# Swaps in a minibinder against a Pantoea acetyltransferase

The target is a GNAT family N-acetyltransferase from Pantoea.

Target sequence: MRFVSYEWPDKVEDDFANQIALELKESRSPFDPLSGVRAVMLGISNEKAEGVRITLLVEGEQVLGYALYTVSEFKDIYVLQEHRNNRYADKLLDEAKQWYRSNGTSEVEITIASTEQARRFWEHRAIHGGMGESRLLIEED

Starting minibinder: MTPRERFRAKFNALSEALQRELVEKFNSGRLSPLDALAGLELTSEEDMRAFLDWVARKRRENGGRVNIEDYIRA

Modelled complex:
Amino acid sequence: MRFVSYEWPDKVEDDFANQIALELKESRSPFDPLSGVRAVMLGISNEKAEGVRITLLVEGEQVLGYALYTVSEFKDIYVLQEHRNNRYADKLLDEAKQWYRSNGTSEVEITIASTEQARRFWEHRAIHGGMGESRLLIEED
Amino acid sequence: MTPRERFRAKFNALSEALQRELVEKFNSGRLSPLDALAGLELTSEEDMRAFLDWVARKRRENGGRVNIEDYIRA
């Protein structure tokens, strides 16, 4: 089990990108607000995605999940349906946190999907402000 | 086919529910032009340029407002 990371203008390699694209076609609306930035990082669109990073959790040749983020915002975390496990999401979050630490980042904004699963995942992992502002604390090693 | 004809063909191939979702999200500003193109699988430079140029022009003409149905109909 390993992490593979890409930062624009580098793109997810074709085999991994296809696995993610096929999964999301069945599990997400094609008109998700993140569809454009995902298309760029998956190599489908030639638009710019300045500062965007995607980290994959991979076992053998299978993508288990991904995290999508910038230095200022944690945008998305997703575990493919066949591999649903909160440990995989936590592994991706910890890897992204390590990257944030290396950049001197102590806290970032997050947008929490309006699903019960996303709410449960973030409930005890993020700091929730009074009117829906949620932040991810990047603790020191 | 022209970029607009390809856009219309992709839109018309969507279910009615997805058609409504695209129109509502785009017209309310909850879906960007690039996100709309990605969802329709219109990622060629020609298709992206045509739509983005149209949106920019309509925003200038209409005080920032754009109705995506105007691109879909003739």

All structures and binding effects described here are computed predictions, and none has been measured.

## Trial 1: Asp35→Gln and Glu41→Asp

In the starting design, our first reference, Asp35 on helix 3 rests against target Pro33 and hydrogen-bonds to the backbone of target Gly36. The binder's loop residue Glu41 forms a salt bridge with target Lys25. With both swaps, the resulting binder is predicted to be looser than the reference.

No reliable binding pose emerges. Lengthening residue 35 or shortening residue 41 could each disturb a polar contact, but their effects cannot be separated.

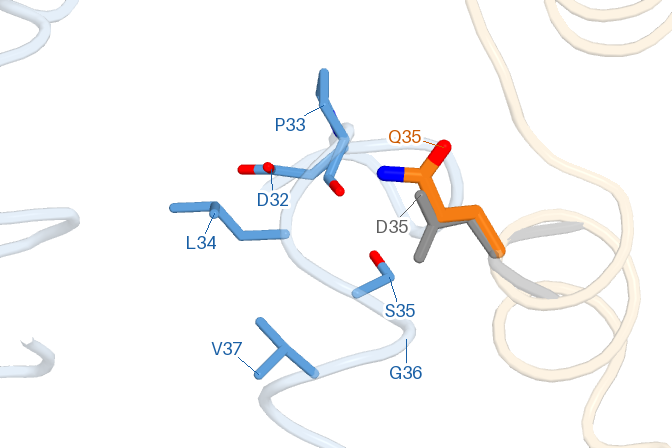
Asp35→Gln laid onto the reference pose beside target Pro33 and Gly36, with the old side chain gray, the new one orange and target residues blue. These views use one predicted model apiece and draw its polar contacts as dashes; only those that persist from model to model count as bonds in the text.

## Trial 2: Leu52→Met

Binder Leu52, on helix 4, has no consistent contact with the target. With methionine there, predicted affinity improves over the reference.

Methionine finds no lasting partner either, and binder Thr43 loses its hydrogen bond to the backbone of target Ile44, so the contacts do not explain the gain. Met52 joins the reference.

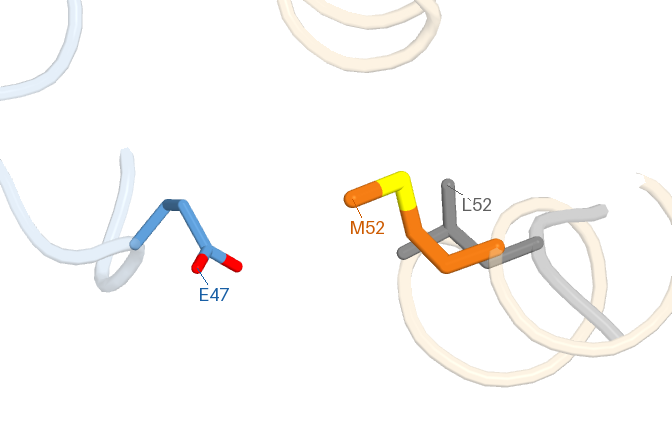
Leu52→Met near target Glu47.

## Trial 3: Glu41→Trp

This swap replaces the loop glutamate that pairs with target Lys25. Placed in the reference, it shifts modelled binding sharply for the worse.

The variant cannot be placed with confidence. Tryptophan removes the charge that complements the lysine, and its bulky ring may also fit poorly in this loop.

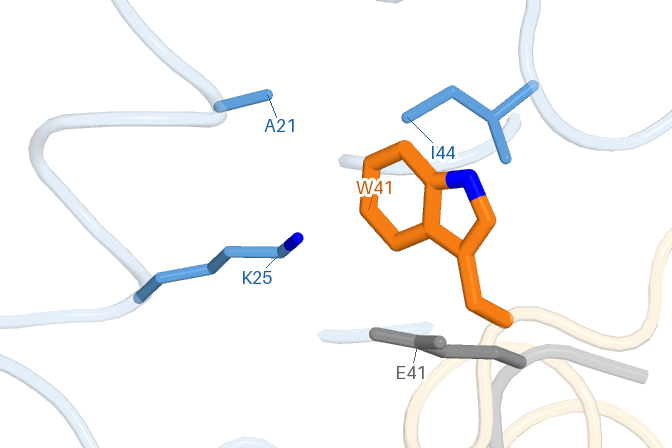
Glu41→Trp with target Ala21, Lys25 and Ile44.

## Trial 4: Leu22→Pro

Leu22, on binder helix 2, lies against target Phe31. When you put proline here, predicted affinity falls steeply.

There is no dependable pose to inspect. Proline lacks the amide hydrogen a helix needs, so it probably distorts helix 2 as well as removing leucine's contact with the ring.

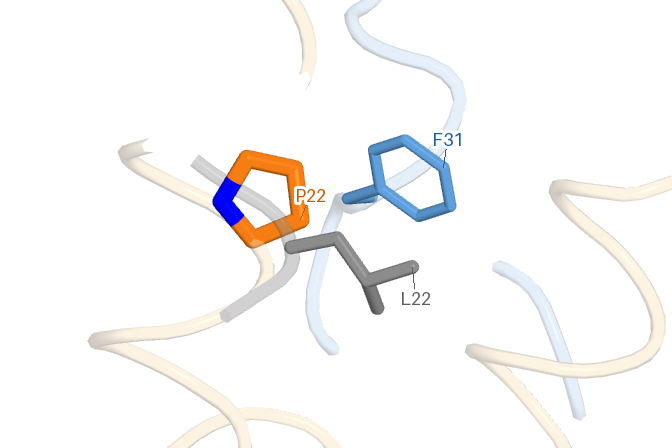
Leu22→Pro laid onto the reference pose beside target Phe31.

## Trial 5: Ala36→Gly

Binder Ala36, on helix 3, only grazes target Phe31. The glycine variant is predicted to be a looser binder than the reference.

Its placement is uncertain. With so little contact to lose, the likelier cost is that glycine's flexibility destabilizes the helix carrying Leu34 and Asp35.

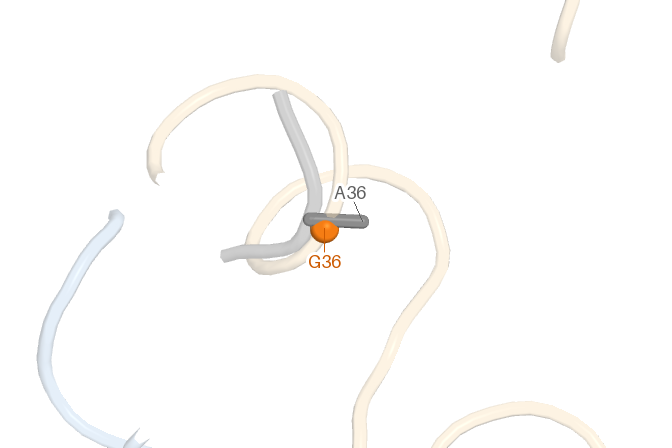
Ala36→Gly, with no target residue near enough to draw.

## Trial 6: Leu31→Phe

The binder's Leu31 sits in a loop and touches the target's Phe31. With phenylalanine replacing it, computed affinity is greatly diminished.

No clear pose results. The side chain is still hydrophobic, which suggests that a broad, rigid ring is a poor shape for this space.

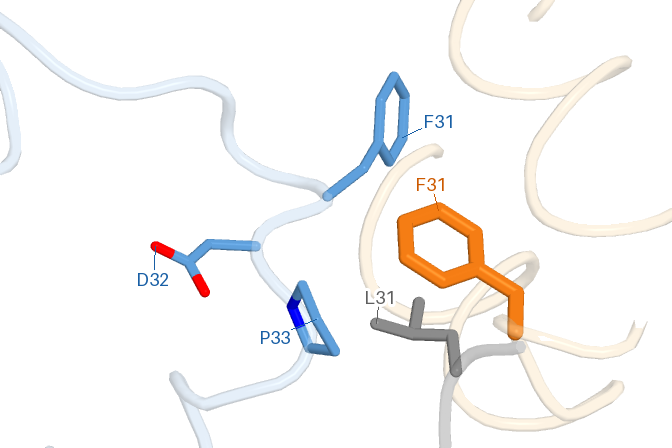
Binder Leu31→Phe with target Phe31, Asp32 and Pro33.

## Trial 7: Leu31→Met

The same leucine against target Phe31 now becomes methionine. This swap shifts predicted binding very unfavorably.

Again the pose is unresolved. Methionine is close to leucine in size but unbranched and more flexible, so leucine's particular shape may be what matters.

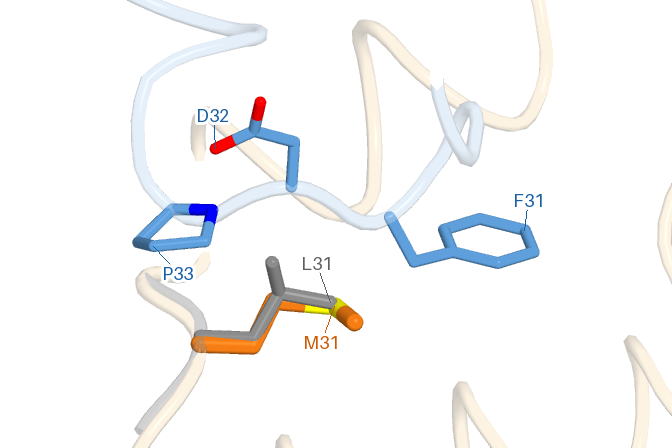
Binder Leu31→Met laid onto the reference pose with target Phe31, Asp32 and Pro33.

## Trial 8: Glu21→Tyr

Glu21, on binder helix 2, hydrogen-bonds to target Ser29. When you put tyrosine in its place, predicted affinity drops a long way.

The model settles on no pose. Tyrosine can hydrogen-bond too, but its ring probably cannot bring the hydroxyl to where the carboxylate meets the serine.

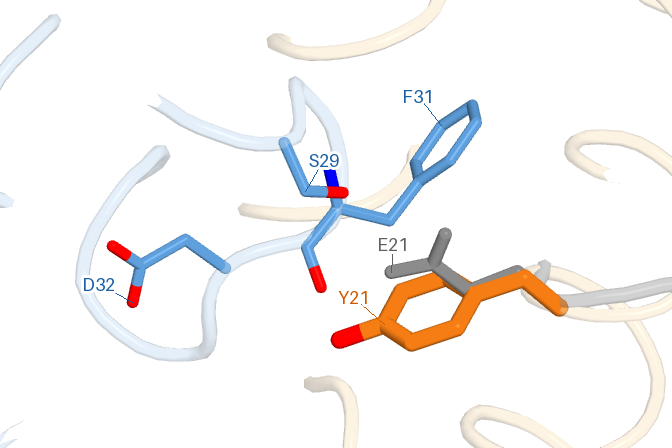
Glu21→Tyr laid onto the reference pose with target Ser29, Phe31 and Asp32.

## Trial 9: Lys25→Arg

The binder's own Lys25, on helix 2, donates a hydrogen bond to the backbone of target Phe31. Arginine gives a binder predicted to be far looser than the reference.

No trustworthy pose is available. Since the charge is preserved, the site may depend on the reach and compact tip of lysine.

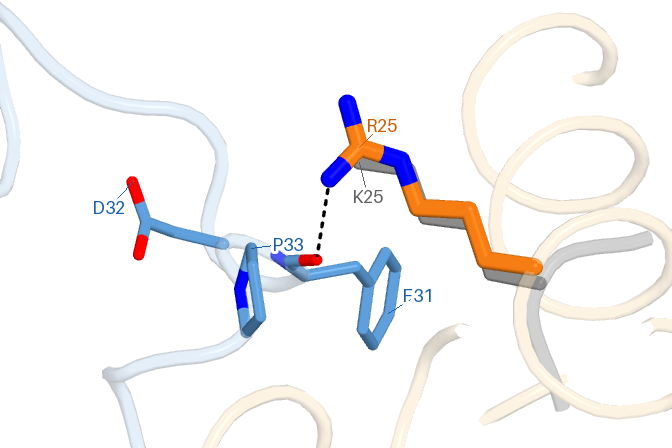
Binder Lys25→Arg with target Phe31, Asp32 and Pro33.

## Trial 10: Leu22→Glu and Lys25→Val

Both helix 2 residues engage target Phe31, Leu22 by packing and Lys25 by a hydrogen bond to its backbone. With the pair swapped, predicted affinity is much diminished.

The binder has no well-defined placement. Glutamate would put charge beside an aromatic ring, and valine's side chain cannot hydrogen-bond; either could be responsible.

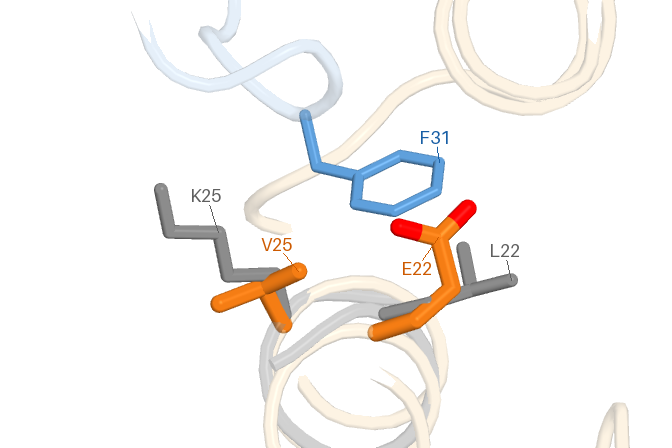
Leu22→Glu and Lys25→Val laid onto the reference pose beside target Phe31.

## Trial 11: Met48→Ser

Met48, on binder helix 4, leans on target Glu47. Serine, placed in the reference, shifts predicted binding strongly for the better.

Ser48 hardly reaches Glu47, but contacts appear elsewhere. Binder Leu31 now also meets target Asp32, while binder Thr43 regains its bond to the backbone of target Ile44 and touches target Ser45. Removing a long hydrophobic side chain beside a carboxylate may let the surfaces settle closer. The reference now carries Ser48 and Met52.

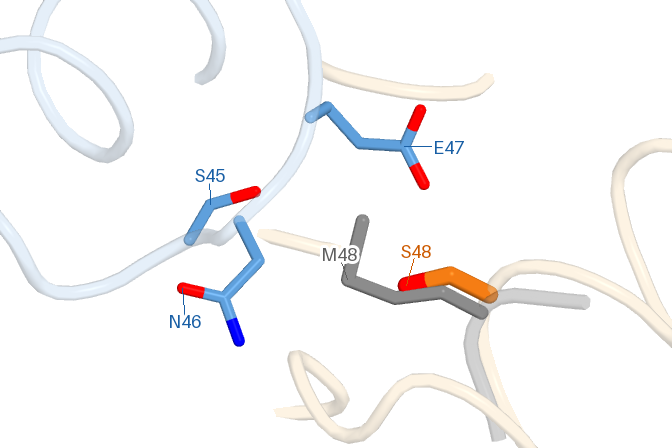
Met48→Ser with target Ser45, Asn46 and Glu47.

## Trial 12: Leu31→Met

This swap returns in the new reference, where binder Leu31 touches target Phe31 and Asp32. When you put methionine in, predicted affinity again falls steeply.

Met31 keeps the Phe31 contact but loses Asp32, and binder Lys25 loses its hydrogen bond to the Phe31 backbone. A new backbone hydrogen bond between binder Asp35 and target Ser35 apparently does not compensate. Leucine's shape may help hold its neighbors in register.

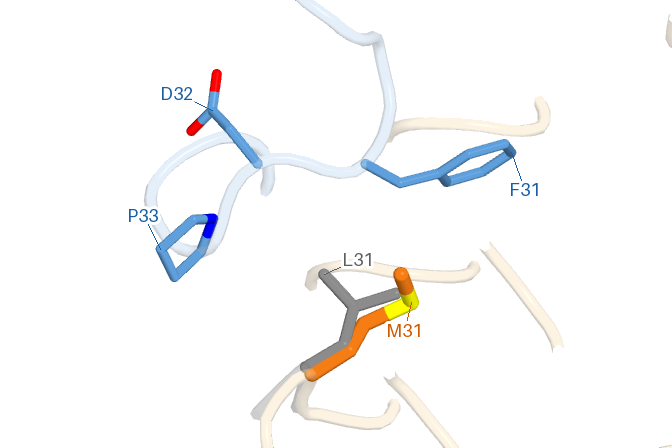
Binder Leu31→Met with target Phe31, Asp32 and Pro33.

## Trial 13: Leu34→Gln and Met52→Lys

In the reference, Leu34 on helix 3 contacts target Gly36 and Glu47, and Met52 on helix 4 now also reaches Glu47. The doubly swapped binder is predicted to be looser.

Yet polar contacts form. Gln34 keeps the packing and bonds to the Gly36 backbone, Lys52 makes a salt bridge with Glu47, and binder Ser48 hydrogen-bonds to that glutamate. The contacts alone do not explain the loss; perhaps they fail to repay the cost of stripping water from polar groups.

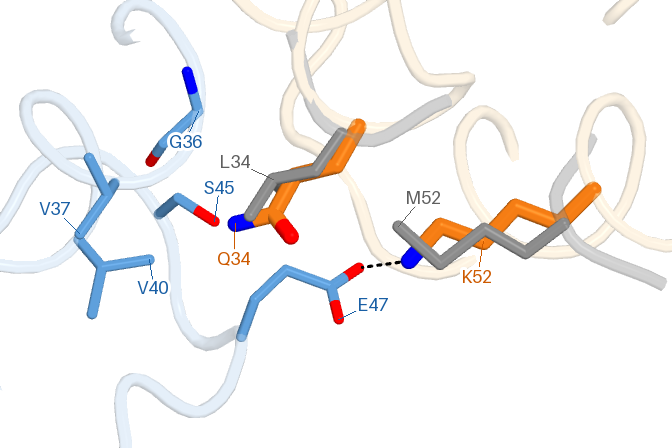
Leu34→Gln and Met52→Lys with target Gly36, Val37, Val40, Ser45 and Glu47.

## Trial 14: Leu22→Val

Here the helix 2 leucine against target Phe31 becomes a smaller hydrophobic residue. Modelled affinity is diminished relative to the reference.

Valine still touches Phe31, but it is shorter and less suited to a helix. As with proline, both packing and helix stability may suffer, though more mildly.

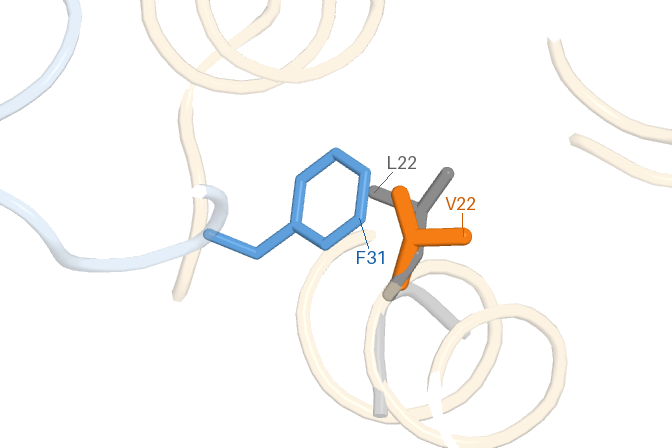
Leu22→Val beside target Phe31.

## Trial 15: Leu18→Met and Glu41→Asp

Binder Leu18, on helix 2, covers target Pro30 and Phe31, while binder Glu41 pairs with target Lys25. Together the swaps shift predicted binding far for the worse.

Met18 retains both partners, whereas Asp41 has no stable contact, presumably being too short for the salt bridge. That is the visible loss, but a poorer fit of methionine could contribute.

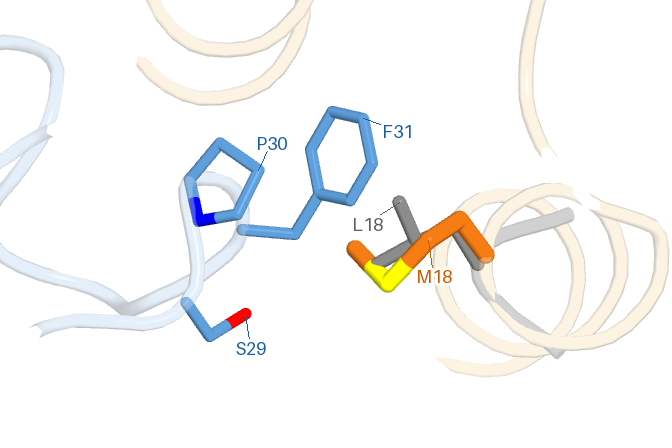
Leu18→Met with target Ser29, Pro30 and Phe31.

## Trial 16: Asp35→Glu

Binder Asp35 sits against target Pro33 and bonds to the backbone of target Gly36. When you lengthen it to glutamate, computed affinity falls sharply.

No convincing pose remains. Gly36 lies near the start of a target helix, where free backbone amides welcome a carboxylate, and an extra methylene probably overshoots that spot. The equally long glutamine in trial 1 is consistent with this reading.

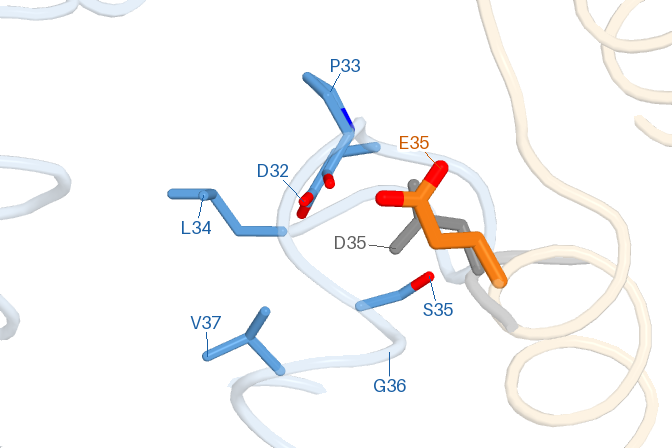
Asp35→Glu with target Asp32 through Val37.

## Trial 17: Val23→Ile and Ala38→Val

Binder Val23, on helix 2, makes no persistent target contact, and Ala38, on helix 3, touches target Ser35. The resulting binder is predicted to be tighter than the reference.

Val38 reaches target Ala39 as well as Ser35, while Ile23 still lacks a steady partner. Binder Leu31 adds target Pro33, binder Asp35 gains a backbone hydrogen bond with target Ser35, and binder Thr43 loses target Ser45. Valine plausibly fills space against the target helix, though isoleucine might help within the binder's fold. Neither is tested alone, and both are carried forward.

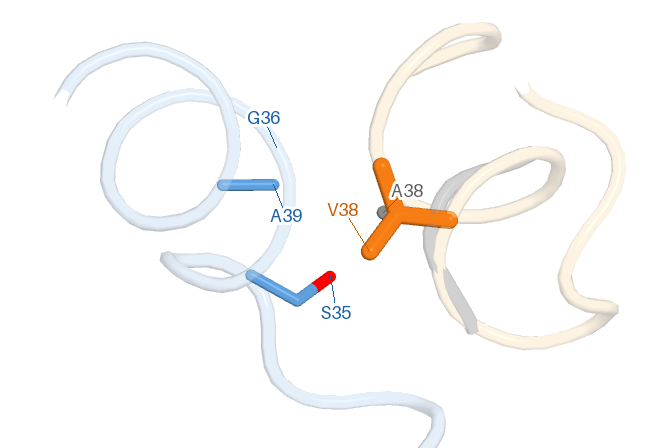
Ala38→Val with target Ser35, Gly36 and Ala39.

## Trial 18: Leu18→Ile and Glu21→Ile

On binder helix 2, Leu18 contacts target Pro30 and Phe31, and Glu21 bonds to target Ser29 while touching Phe31. Placed in the reference, the two isoleucines shift predicted binding very unfavorably.

The pose becomes uncertain. Isoleucine cannot make the Ser29 hydrogen bond, and two β-branched residues a turn apart may fit this helix face poorly.

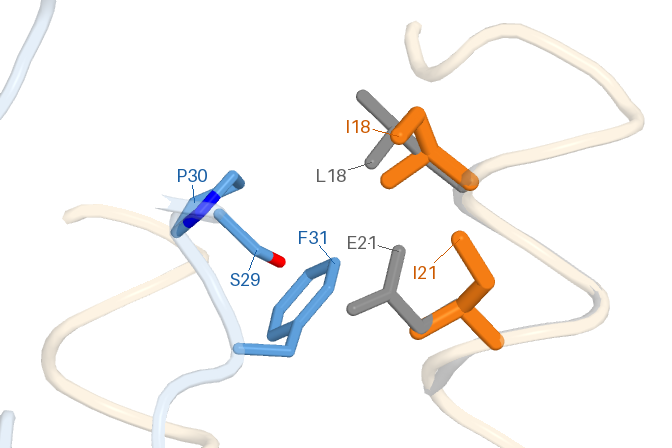
Leu18→Ile and Glu21→Ile laid onto the reference pose with target Ser29, Pro30 and Phe31.

## The final design and what the target wants

The best design comes from trial 17 and carries Val23→Ile, Ala38→Val, Met48→Ser and Leu52→Met. It is predicted to bind far better than the start, with a confidently modelled interface.

Final sequence: MTPRERFRAKFNALSEALQRELIEKFNSGRLSPLDALVGLELTSEEDSRAFMDWVARKRRENGGRVNIEDYIRA

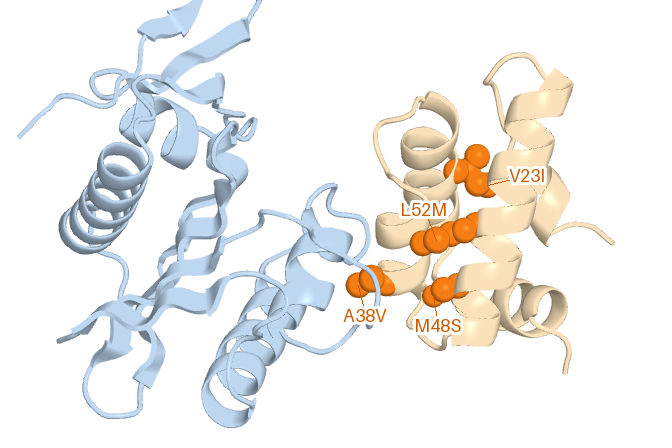
The final complex, with the target pale blue, the binder pale orange and side chains that differ from the start as orange spheres.

The predictions favor a binder that surrounds target Phe31 with leucines, here at positions 14, 18, 22, 31 and 40. Even hydrophobic substitutes fare worse at 22 and 31; position 18 changes only in paired swaps, and 14 and 40 are untested.

Around that core, they favor polar side chains of the existing length: binder Glu21 for target Ser29, binder Lys25 for the target's Phe31 backbone, and binder Asp35 for its Gly36 backbone. Binder Glu41 also beats every variant replacing it, although its salt bridge is not among the final contacts.

Near target Glu47, the predictions prefer a small serine at binder position 48 and methionine at 52, with Leu34 retained. Against target Ser35 and Ala39 they favor valine at 38, tested only together with Ile23. They argue against proline or glycine at the helix positions tried, aromatic rings at 21, 31 or 41, making 34 and 52 polar together, and assuming that a swap is harmless because it preserves charge.